# Fitting a minibinder to a START domain

A site that mixes greasy side chains with charges and exposed backbone poses a chemical problem: a binder must cover the nonpolar surface without stranding polar groups away from water. Here that site belongs to the coenzyme Q-binding protein COQ10 START domain-containing protein of a Myxococcales bacterium, and the minibinder has 63 residues and three helices. All structures and binding outcomes below are computed rather than measured.

Target sequence: MITSFFALLFAAPPPALPMTADDRLRLERGEVVVRSWKSKRGFPRGLARVVIEAPPERVFRIIDNCNRYRYNMKLVSYSKQLSRKGSVVMCEVVVDLPFPFGSLRSITKGIHTVGPPMWGRKWSLVSGDYQVNAGAWELTRYRGNPKRTLVTYRTHIEPNISLPDFVVASTQKRSLPMMLKGLQDLVVSNLPK

Starting binder: MIRNPVFTEEEFKEILRQFVEKLFDDDDNSSLSSVISEFFDLDDLDLDDLTDFLWYMLKLASM

Backbone model:
Amino acid sequence: MITSFFALLFAAPPPALPMTADDRLRLERGEVVVRSWKSKRGFPRGLARVVIEAPPERVFRIIDNCNRYRYNMKLVSYSKQLSRKGSVVMCEVVVDLPFPFGSLRSITKGIHTVGPPMWGRKWSLVSGDYQVNAGAWELTRYRGNPKRTLVTYRTHIEPNISLPDFVVASTQKRSLPMMLKGLQDLVVSNLPK
Amino acid sequence: MIRNPVFTEEEFKEILRQFVEKLFDDDDNSSLSSVISEFFDLDDLDLDDLTDFLWYMLKLASM
Repeated sequence: MITSFFALLFAAPPPALPMTADDRLRLERGEVVVRSWKSKRGFPRGLARVVIEAPPERVFRIIDNCNRYRYNMKLVSYSKQLSRKGSVVMCEVVVDLPFPFGSLRSITKGIHTVGPPMWGRKWSLVSGDYQVNAGAWELTRYRGNPKRTLVTYRTHIEPNISLPDFVVASTQKRSLPMMLKGLQDLVVSNLPK
Repeated sequence: MIRNPVFTEEEFKEILRQFVEKLFDDDDNSSLSSVISEFFDLDDLDLDDLTDFLWYMLKLASM
């Protein structure tokens, strides 16, 4: 396992903060558990967790396939896998923000891991409309159960668009759980009948 | 890229409210409408709601 050299070579996602006992209780109740803080420049950094009632392999199929993001997520106007070489997957994603903000584009380099014990995508920015873009989806069997997934999502983005100070100061209370809920809904809608 | 957008809170609210209303009127966005409705009161979107919605879109683009 070559975990230490990744931390030295690339912009890293925010740390995967440990779960507390309270976090575990909330996860058992089906809640999305979040942590939110700021970068040195005041931009949001975050972590969110949820338990999805599906195998990690099924959840990973959605995360692994960026060709499908624009079909899975209606706000995404364009998405494409640019390359896949071993575990390295290059993805391009565009969202169309409302006028006058315009479109935001990113090309990311992702390291895709196929478990067990962990499935995921860990990415950083190659190019696009961001000063900082690093994040990760990490999926593990929740309490060893192959039919349940603990999802850990981490994100640090600093978009390269002019945002008013009150937008940058956002507490991120909803955007983090919305990412997890969106993934959960996609997984449920794709379950066999 | 948008340069130097100077917005009052009211202008920002109106931009995003109109965008959200358009999305809600589109029947083929039903799963998106469910996520939005769970986290926002579409009839009473405050500044914090609309900034968080914008950050949601930024996160989608970042993956």

Each design is made from, and compared with, the template, meaning the best design so far. Edits always name binder residues.

## Helices 2 and 3 and the C-terminus

Q: What does Asn29Glu + Phe39Val + Leu60Ala do to the starting binder?

A: Predicted binding is weaker, so the edits are dropped. Binder Val39 keeps target Arg174 and Met178 but cannot reach Pro177 and Lys181, while binder Ala60 loses target Leu75 and Met179. Both smaller side chains probably bury less nonpolar surface, though neither is tested alone.

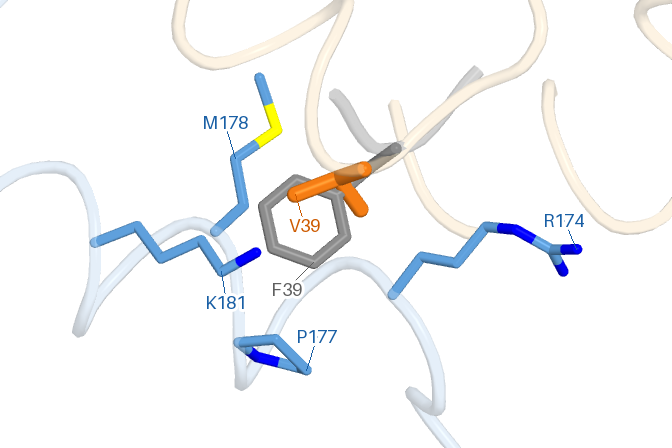
Phe39Val beside target Arg174, Pro177, Met178 and Lys181, with the old side chain gray, the new one orange and target residues blue. Only one of the repeated predictions is pictured each time, with dashes for its possible hydrogen bonds; the text goes by what most predictions agree on, which may be fewer bonds.

Q: How does Val35Ile + Glu38Ser + Met63Phe fare?

A: Predicted affinity decreases sharply, and the template stays. The design cannot be placed reliably, leaving only the old contacts as clues. Binder Met63 nestles among target Tyr69, Met73, Trp123, Trp137 and Met179, where a rigid ring may fit poorly. Serine also cannot reproduce the salt bridge from binder Glu38 to target Lys181.

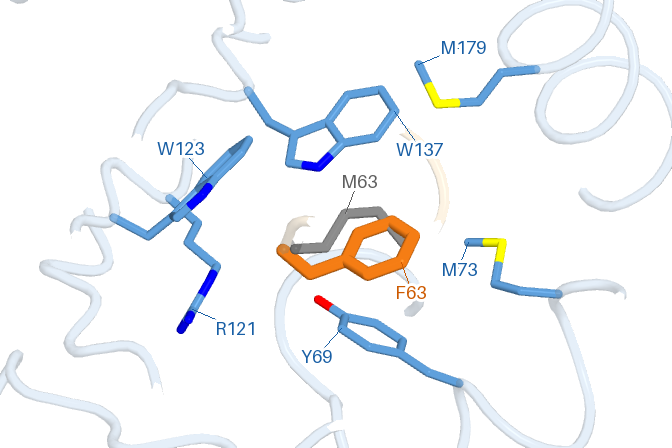
Met63Phe among target Tyr69, Met73, Trp123, Trp137 and Met179.

Q: What follows from Leu47Trp + Asp49Lys + Tyr56Phe?

A: These edits are expected to reduce affinity greatly and are discarded. No trustworthy complex emerges. Binder Asp49 pairs with target Arg174 in the template, so lysine plausibly turns attraction into repulsion. Extra bulk beside target Phe166, or the missing tyrosine hydroxyl near target Ser175, could also contribute.

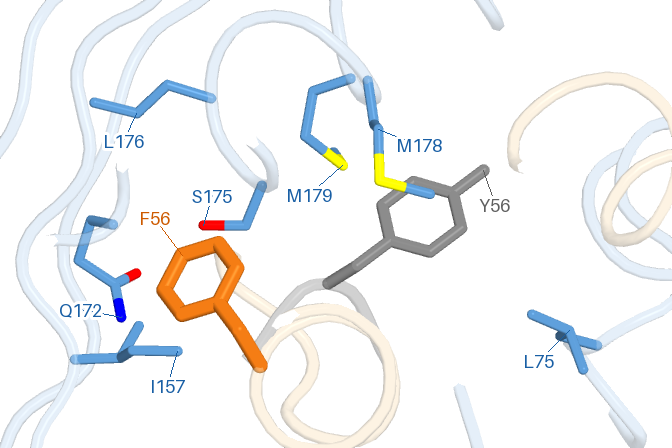
Tyr56Phe, overlaid on the earlier pose, near target Leu75, Ser175, Met178 and Met179.

Q: What is the effect of Asn4Pro + Leu32Asp + Trp55Phe?

A: The modelled interface improves, and this design becomes the template. Where binder Leu32 simply rests against target Leu75, aspartate hydrogen-bonds to the backbone of target Lys74 and Leu75, a natural role for a carboxylate. Binder Phe55 gives up target Ile157 and Pro159 and lies against Pro44, Val167 and Gln172, while binder Pro4 stays peripheral. The new hydrogen bonds are a plausible cause, but no edit is isolated.

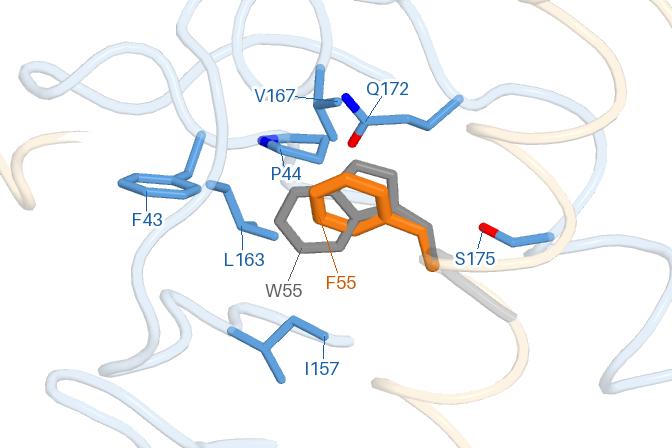
Trp55Phe among target Phe43, Pro44, Ile157, Val167 and Gln172.

Q: How does Asp32Asn + Lys59Arg + Ser62Gly compare?

A: Predicted affinity is about the same, so the template stands. Binder Asn32 preserves the bonds to the target backbone, suggesting that hydrogen bonding matters more there than charge. Binder Arg59 still bonds to target Ser175 and adds Thr155. Binder Gly62 holds target Trp123, Tyr130 and Asn133 through its backbone, as serine does.

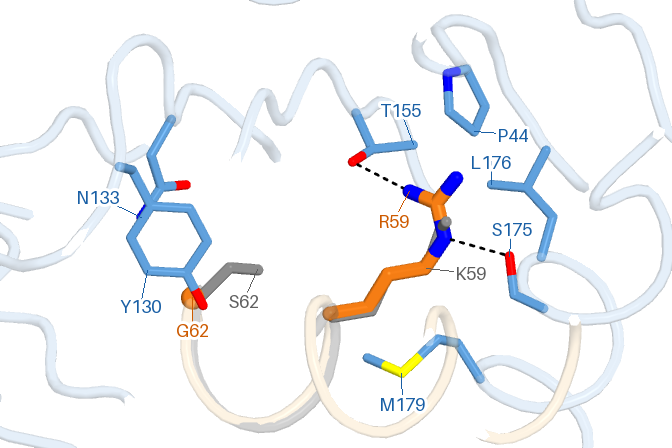
Lys59Arg + Ser62Gly near target Tyr130, Asn133, Thr155 and Ser175.

Q: What happens with Glu38Met + Phe40Ile + Ser62Ala?

A: The combination is predicted to diminish binding and is not kept. Binder Met38 still meets target Lys181 but forms no salt bridge. Binder Ile40 loses target Arg174 and only grazes Met178. Since binder Ala62 retains serine's contacts, the other edits look more likely to be responsible.

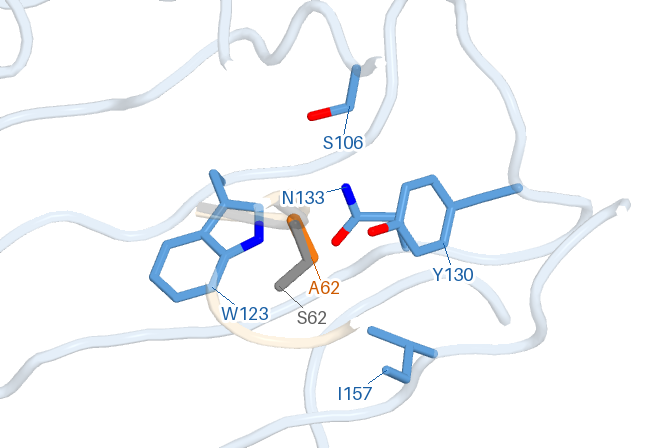
Ser62Ala near target Ser106, Trp123, Tyr130 and Asn133.

## Helix 1, its flanking loops and the end of helix 3

Q: What comes of Leu23Phe + Ala61Gly?

A: Predicted binding is stronger, and both edits carry forward. Binder Phe23 meets target Lys74 and Leu75, just as leucine does. Binder Gly61 loses target Val95 and Leu104 but keeps its backbone bond to Ser106, while binder Lys59 and Ser62 gain target Ile157. Removing a methyl group may let the helix end settle differently, although the contacts offer no clear explanation.

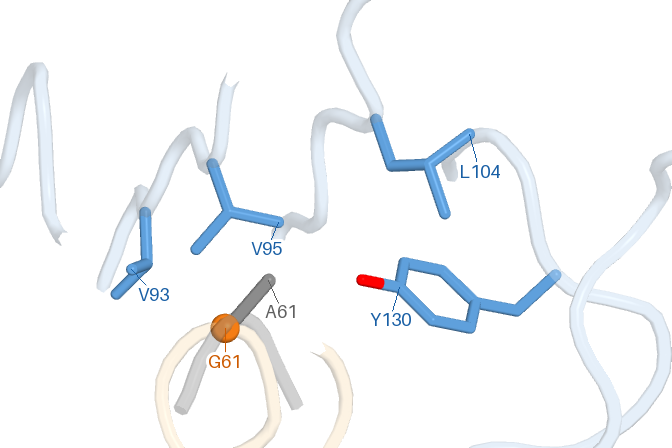
Ala61Gly beside target Val93, Val95, Leu104 and Tyr130.

Q: How does the template respond to Pro5Lys + Leu16Ala + Ser30Asp?

A: The modelled interface deteriorates severely, so the edits are rejected. Binder Leu16 leans on target Pro98; alanine does not, and neighbouring binder Ile15 shifts from that proline to target Pro100 and Phe101. Binder positions 5 and 30 have little contact before or after, which points tentatively to lost hydrophobic packing along helix 1.

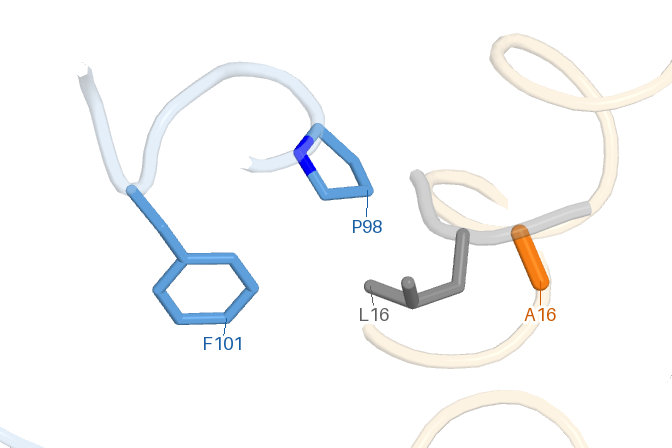
Leu16Ala near target Pro98 and Phe101.

Q: Where does Glu9Pro + Asp27Tyr + Ser34Arg lead?

A: Predicted affinity increases, making this the new template. Previously idle positions now engage: binder Tyr27 lies against target Lys74, and binder Arg34 forms a salt bridge with target Asp185, which also gains a hydrogen bond from binder Ser31. Binder Pro9 stays against target Phe166 and may steady the start of helix 1. Any of these could contribute.

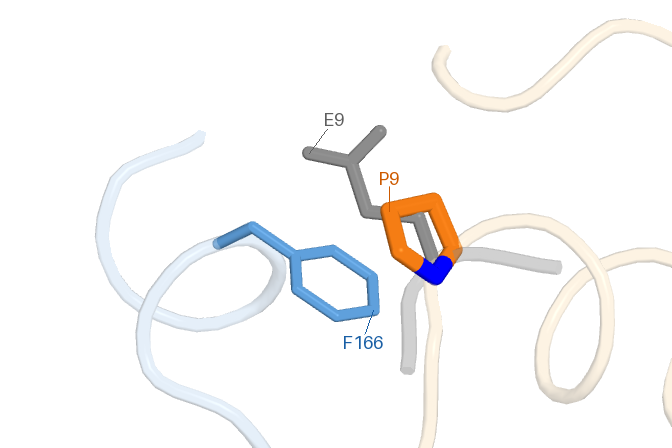
Glu9Pro beside target Phe166.

Q: What does Thr51Ile + Ser62Gly do?

A: Predicted binding is essentially unchanged, and neither edit is adopted. Binder Ile51 covers target Val167 and Ser170, like the similarly branched threonine. Binder Gly62 keeps target Trp123 but loses Ile157 and Asn133. The backbone of binder Gly61 picks up that asparagine, perhaps compensating.

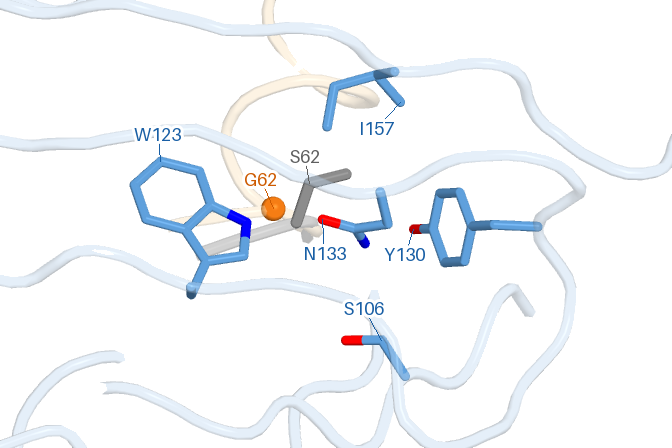
Ser62Gly near target Trp123, Tyr130, Asn133 and Ile157.

## The surface around target Arg174 and the binder's termini

Q: What results from Phe12Met + Asp52Gln + Phe53Ser?

A: Predicted binding is far weaker, and the template is retained. With no dependable placement, the new contacts are unknown. In the template, binder Asp52 pairs with target Arg174, binder Phe53 covers target Leu75, and binder Phe12 sits among target Phe101, Phe166 and Val167. Losing the charge and both rings together probably removes too much support.

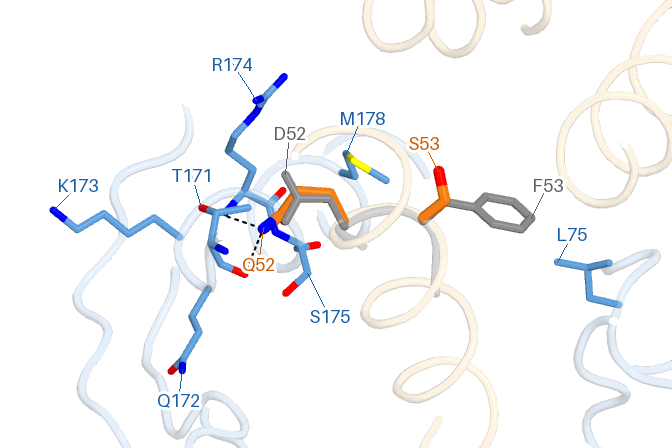
Asp52Gln + Phe53Ser near target Leu75, Gln172, Lys173 and Arg174.

Q: How does Ile2Lys + Thr8Ala + Ile36Phe turn out?

A: The set is expected to reduce affinity and is left behind. These positions at most brush the target, before or after, so their own contacts explain little. Elsewhere, binder Tyr27 loses target Lys74 and binder Met63 loses target Trp137, hinting at an indirect shift.

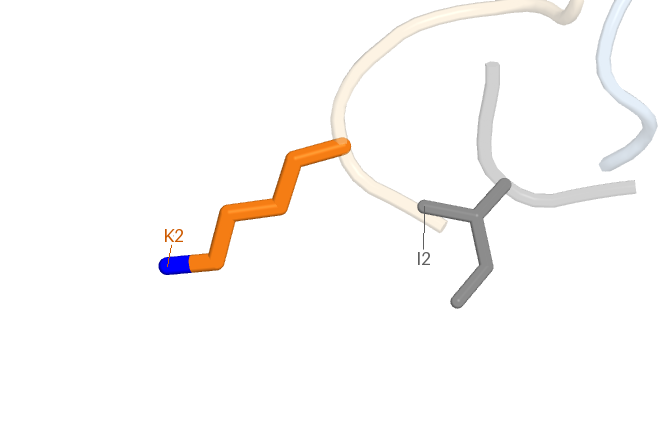
Ile2Lys, with the old binder overlaid on the new pose and no target residue close enough to draw.

Q: What about Pro5Lys + Leu58Ile?

A: Predicted affinity holds roughly level, and the template remains. Binder Ile58 keeps target Pro159 and adds Leu104 and a backbone bond to Tyr130, with no evident net benefit. Binder Lys5 again makes no lasting contact. Its tolerance here suggests that the earlier severe loss owes more to Leu16Ala or Ser30Asp.

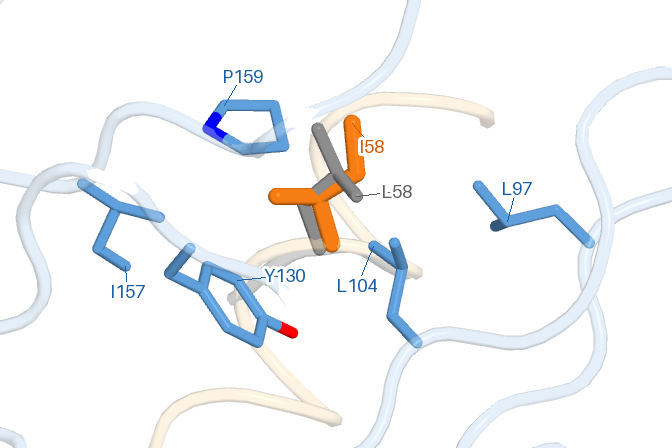
Leu58Ile among target Leu97, Leu104, Tyr130 and Pro159.

Q: What is the outcome of Ser31Val + Phe40Leu + Asp52Glu?

A: The modelled interface is about as good as before, so nothing carries forward. Binder Glu52 trades aspartate's salt bridge for wider hydrogen bonding to the target backbone from Gln172 to Ser175, while binder Asp48 pairs with target Arg174. Binder Leu40 still touches that arginine. Binder Val31 gains nonpolar contacts, but target Asp185 loses its bonds to binder positions 31 and 34. Gains and losses appear to cancel.

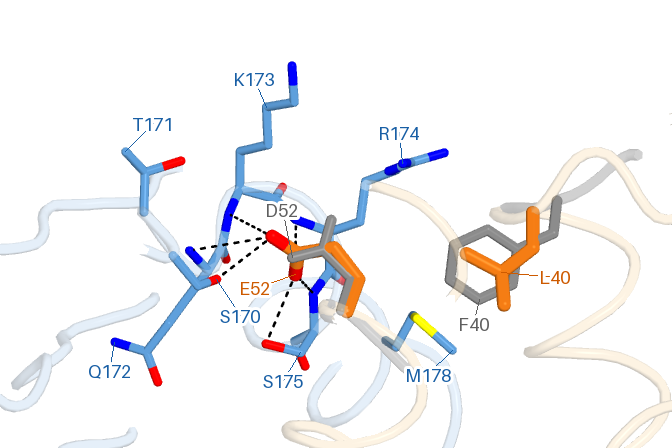
Asp52Glu + Phe40Leu near target Gln172, Lys173, Arg174, Ser175 and Met178.

Q: How does Asp49Tyr + Asp52Gly + Ser62Asp perform?

A: It is predicted to diminish binding greatly and is set aside. Binder positions 49 and 52 both lose their salt bridges to target Arg174, although the tyrosine still touches it. Binder Asp62 hydrogen-bonds to target Tyr153 but brings a charge into aromatic surroundings, where shedding water is likely costly. Either change could account for the drop.

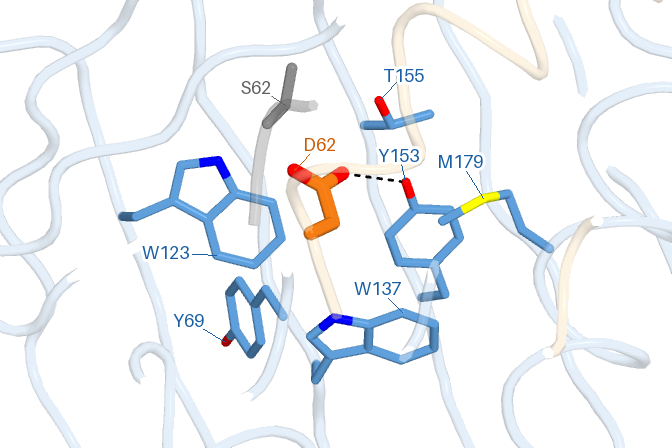
Ser62Asp, with the old binder overlaid on the new pose, among target Tyr69, Trp123, Trp137 and Tyr153.

Q: What does Phe7Leu + Ser37Arg + Lys59Arg bring?

A: Expected affinity hardly moves, and the template is kept. Binder Leu7 holds target Pro100 and Phe101 but loses Pro164, while binder Arg37 finds no stable partner. Binder Arg59 loses target Thr155 and Ile157 yet preserves the hydrogen bond to Ser175, again suggesting that either long, basic side chain fits.

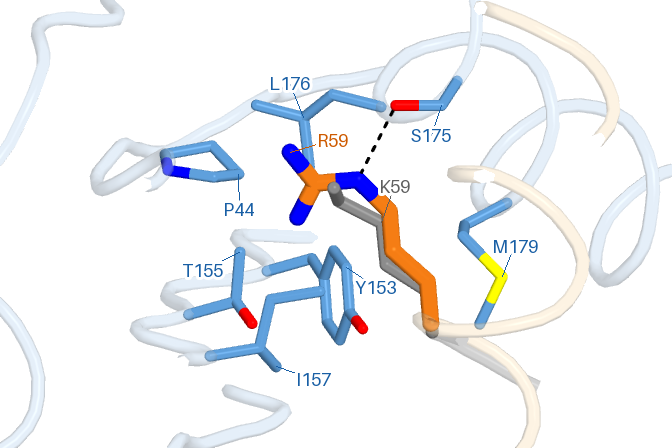
Lys59Arg among target Thr155, Ile157, Ser175, Leu176 and Met179.

## The whole interface

The best design carries Asn4Pro + Glu9Pro + Leu23Phe + Asp27Tyr + Leu32Asp + Ser34Arg + Trp55Phe + Ala61Gly. Its interface is modelled with confidence, and its predicted binding is far stronger than the starting binder's.

Final sequence: MIRPPVFTPEEFKEILRQFVEKFFDDYDNSSDSRVISEFFDLDDLDLDDLTDFLFYMLKLGSM

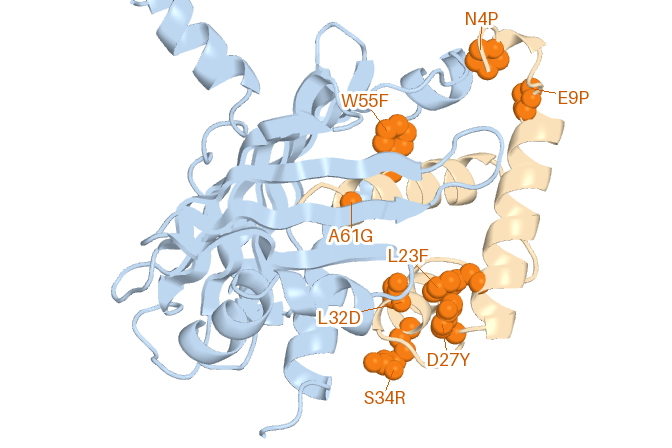
The final complex, with the target pale blue, the binder pale orange and side chains that differ from the start as orange spheres.

The predictions favor broad nonpolar contact bordered by matched polar groups, though grouped edits make each assignment an inference. On the nonpolar side, they favor large hydrophobic residues at binder positions 12 and 16 against target Phe101, Phe166 and Pro98, at 39 and 40 against target Arg174 and Met178, and at 53 and 60 against target Leu75. Phenylalanine suits binder positions 23 and 55, and flexible methionine at 63 suits the target's aromatic pocket.

On the polar side, they favor acids at binder positions 49 and 52 near target Arg174, glutamate at 38 for target Lys181, a hydrogen-bond acceptor at 32 for the backbone of target Lys74 and Leu75, and lysine or arginine at 59 for target Ser175. Binder Tyr27 and Arg34 extend the rim, while glycine at 61 and serine or glycine at 62 let the binder's backbone do the bonding.

The predictions argue against shrinking the hydrophobic anchors to small residues, removing or reversing the acidic charges facing target Arg174 and Lys181, and placing a carboxylate at binder position 62 or a rigid ring at 63.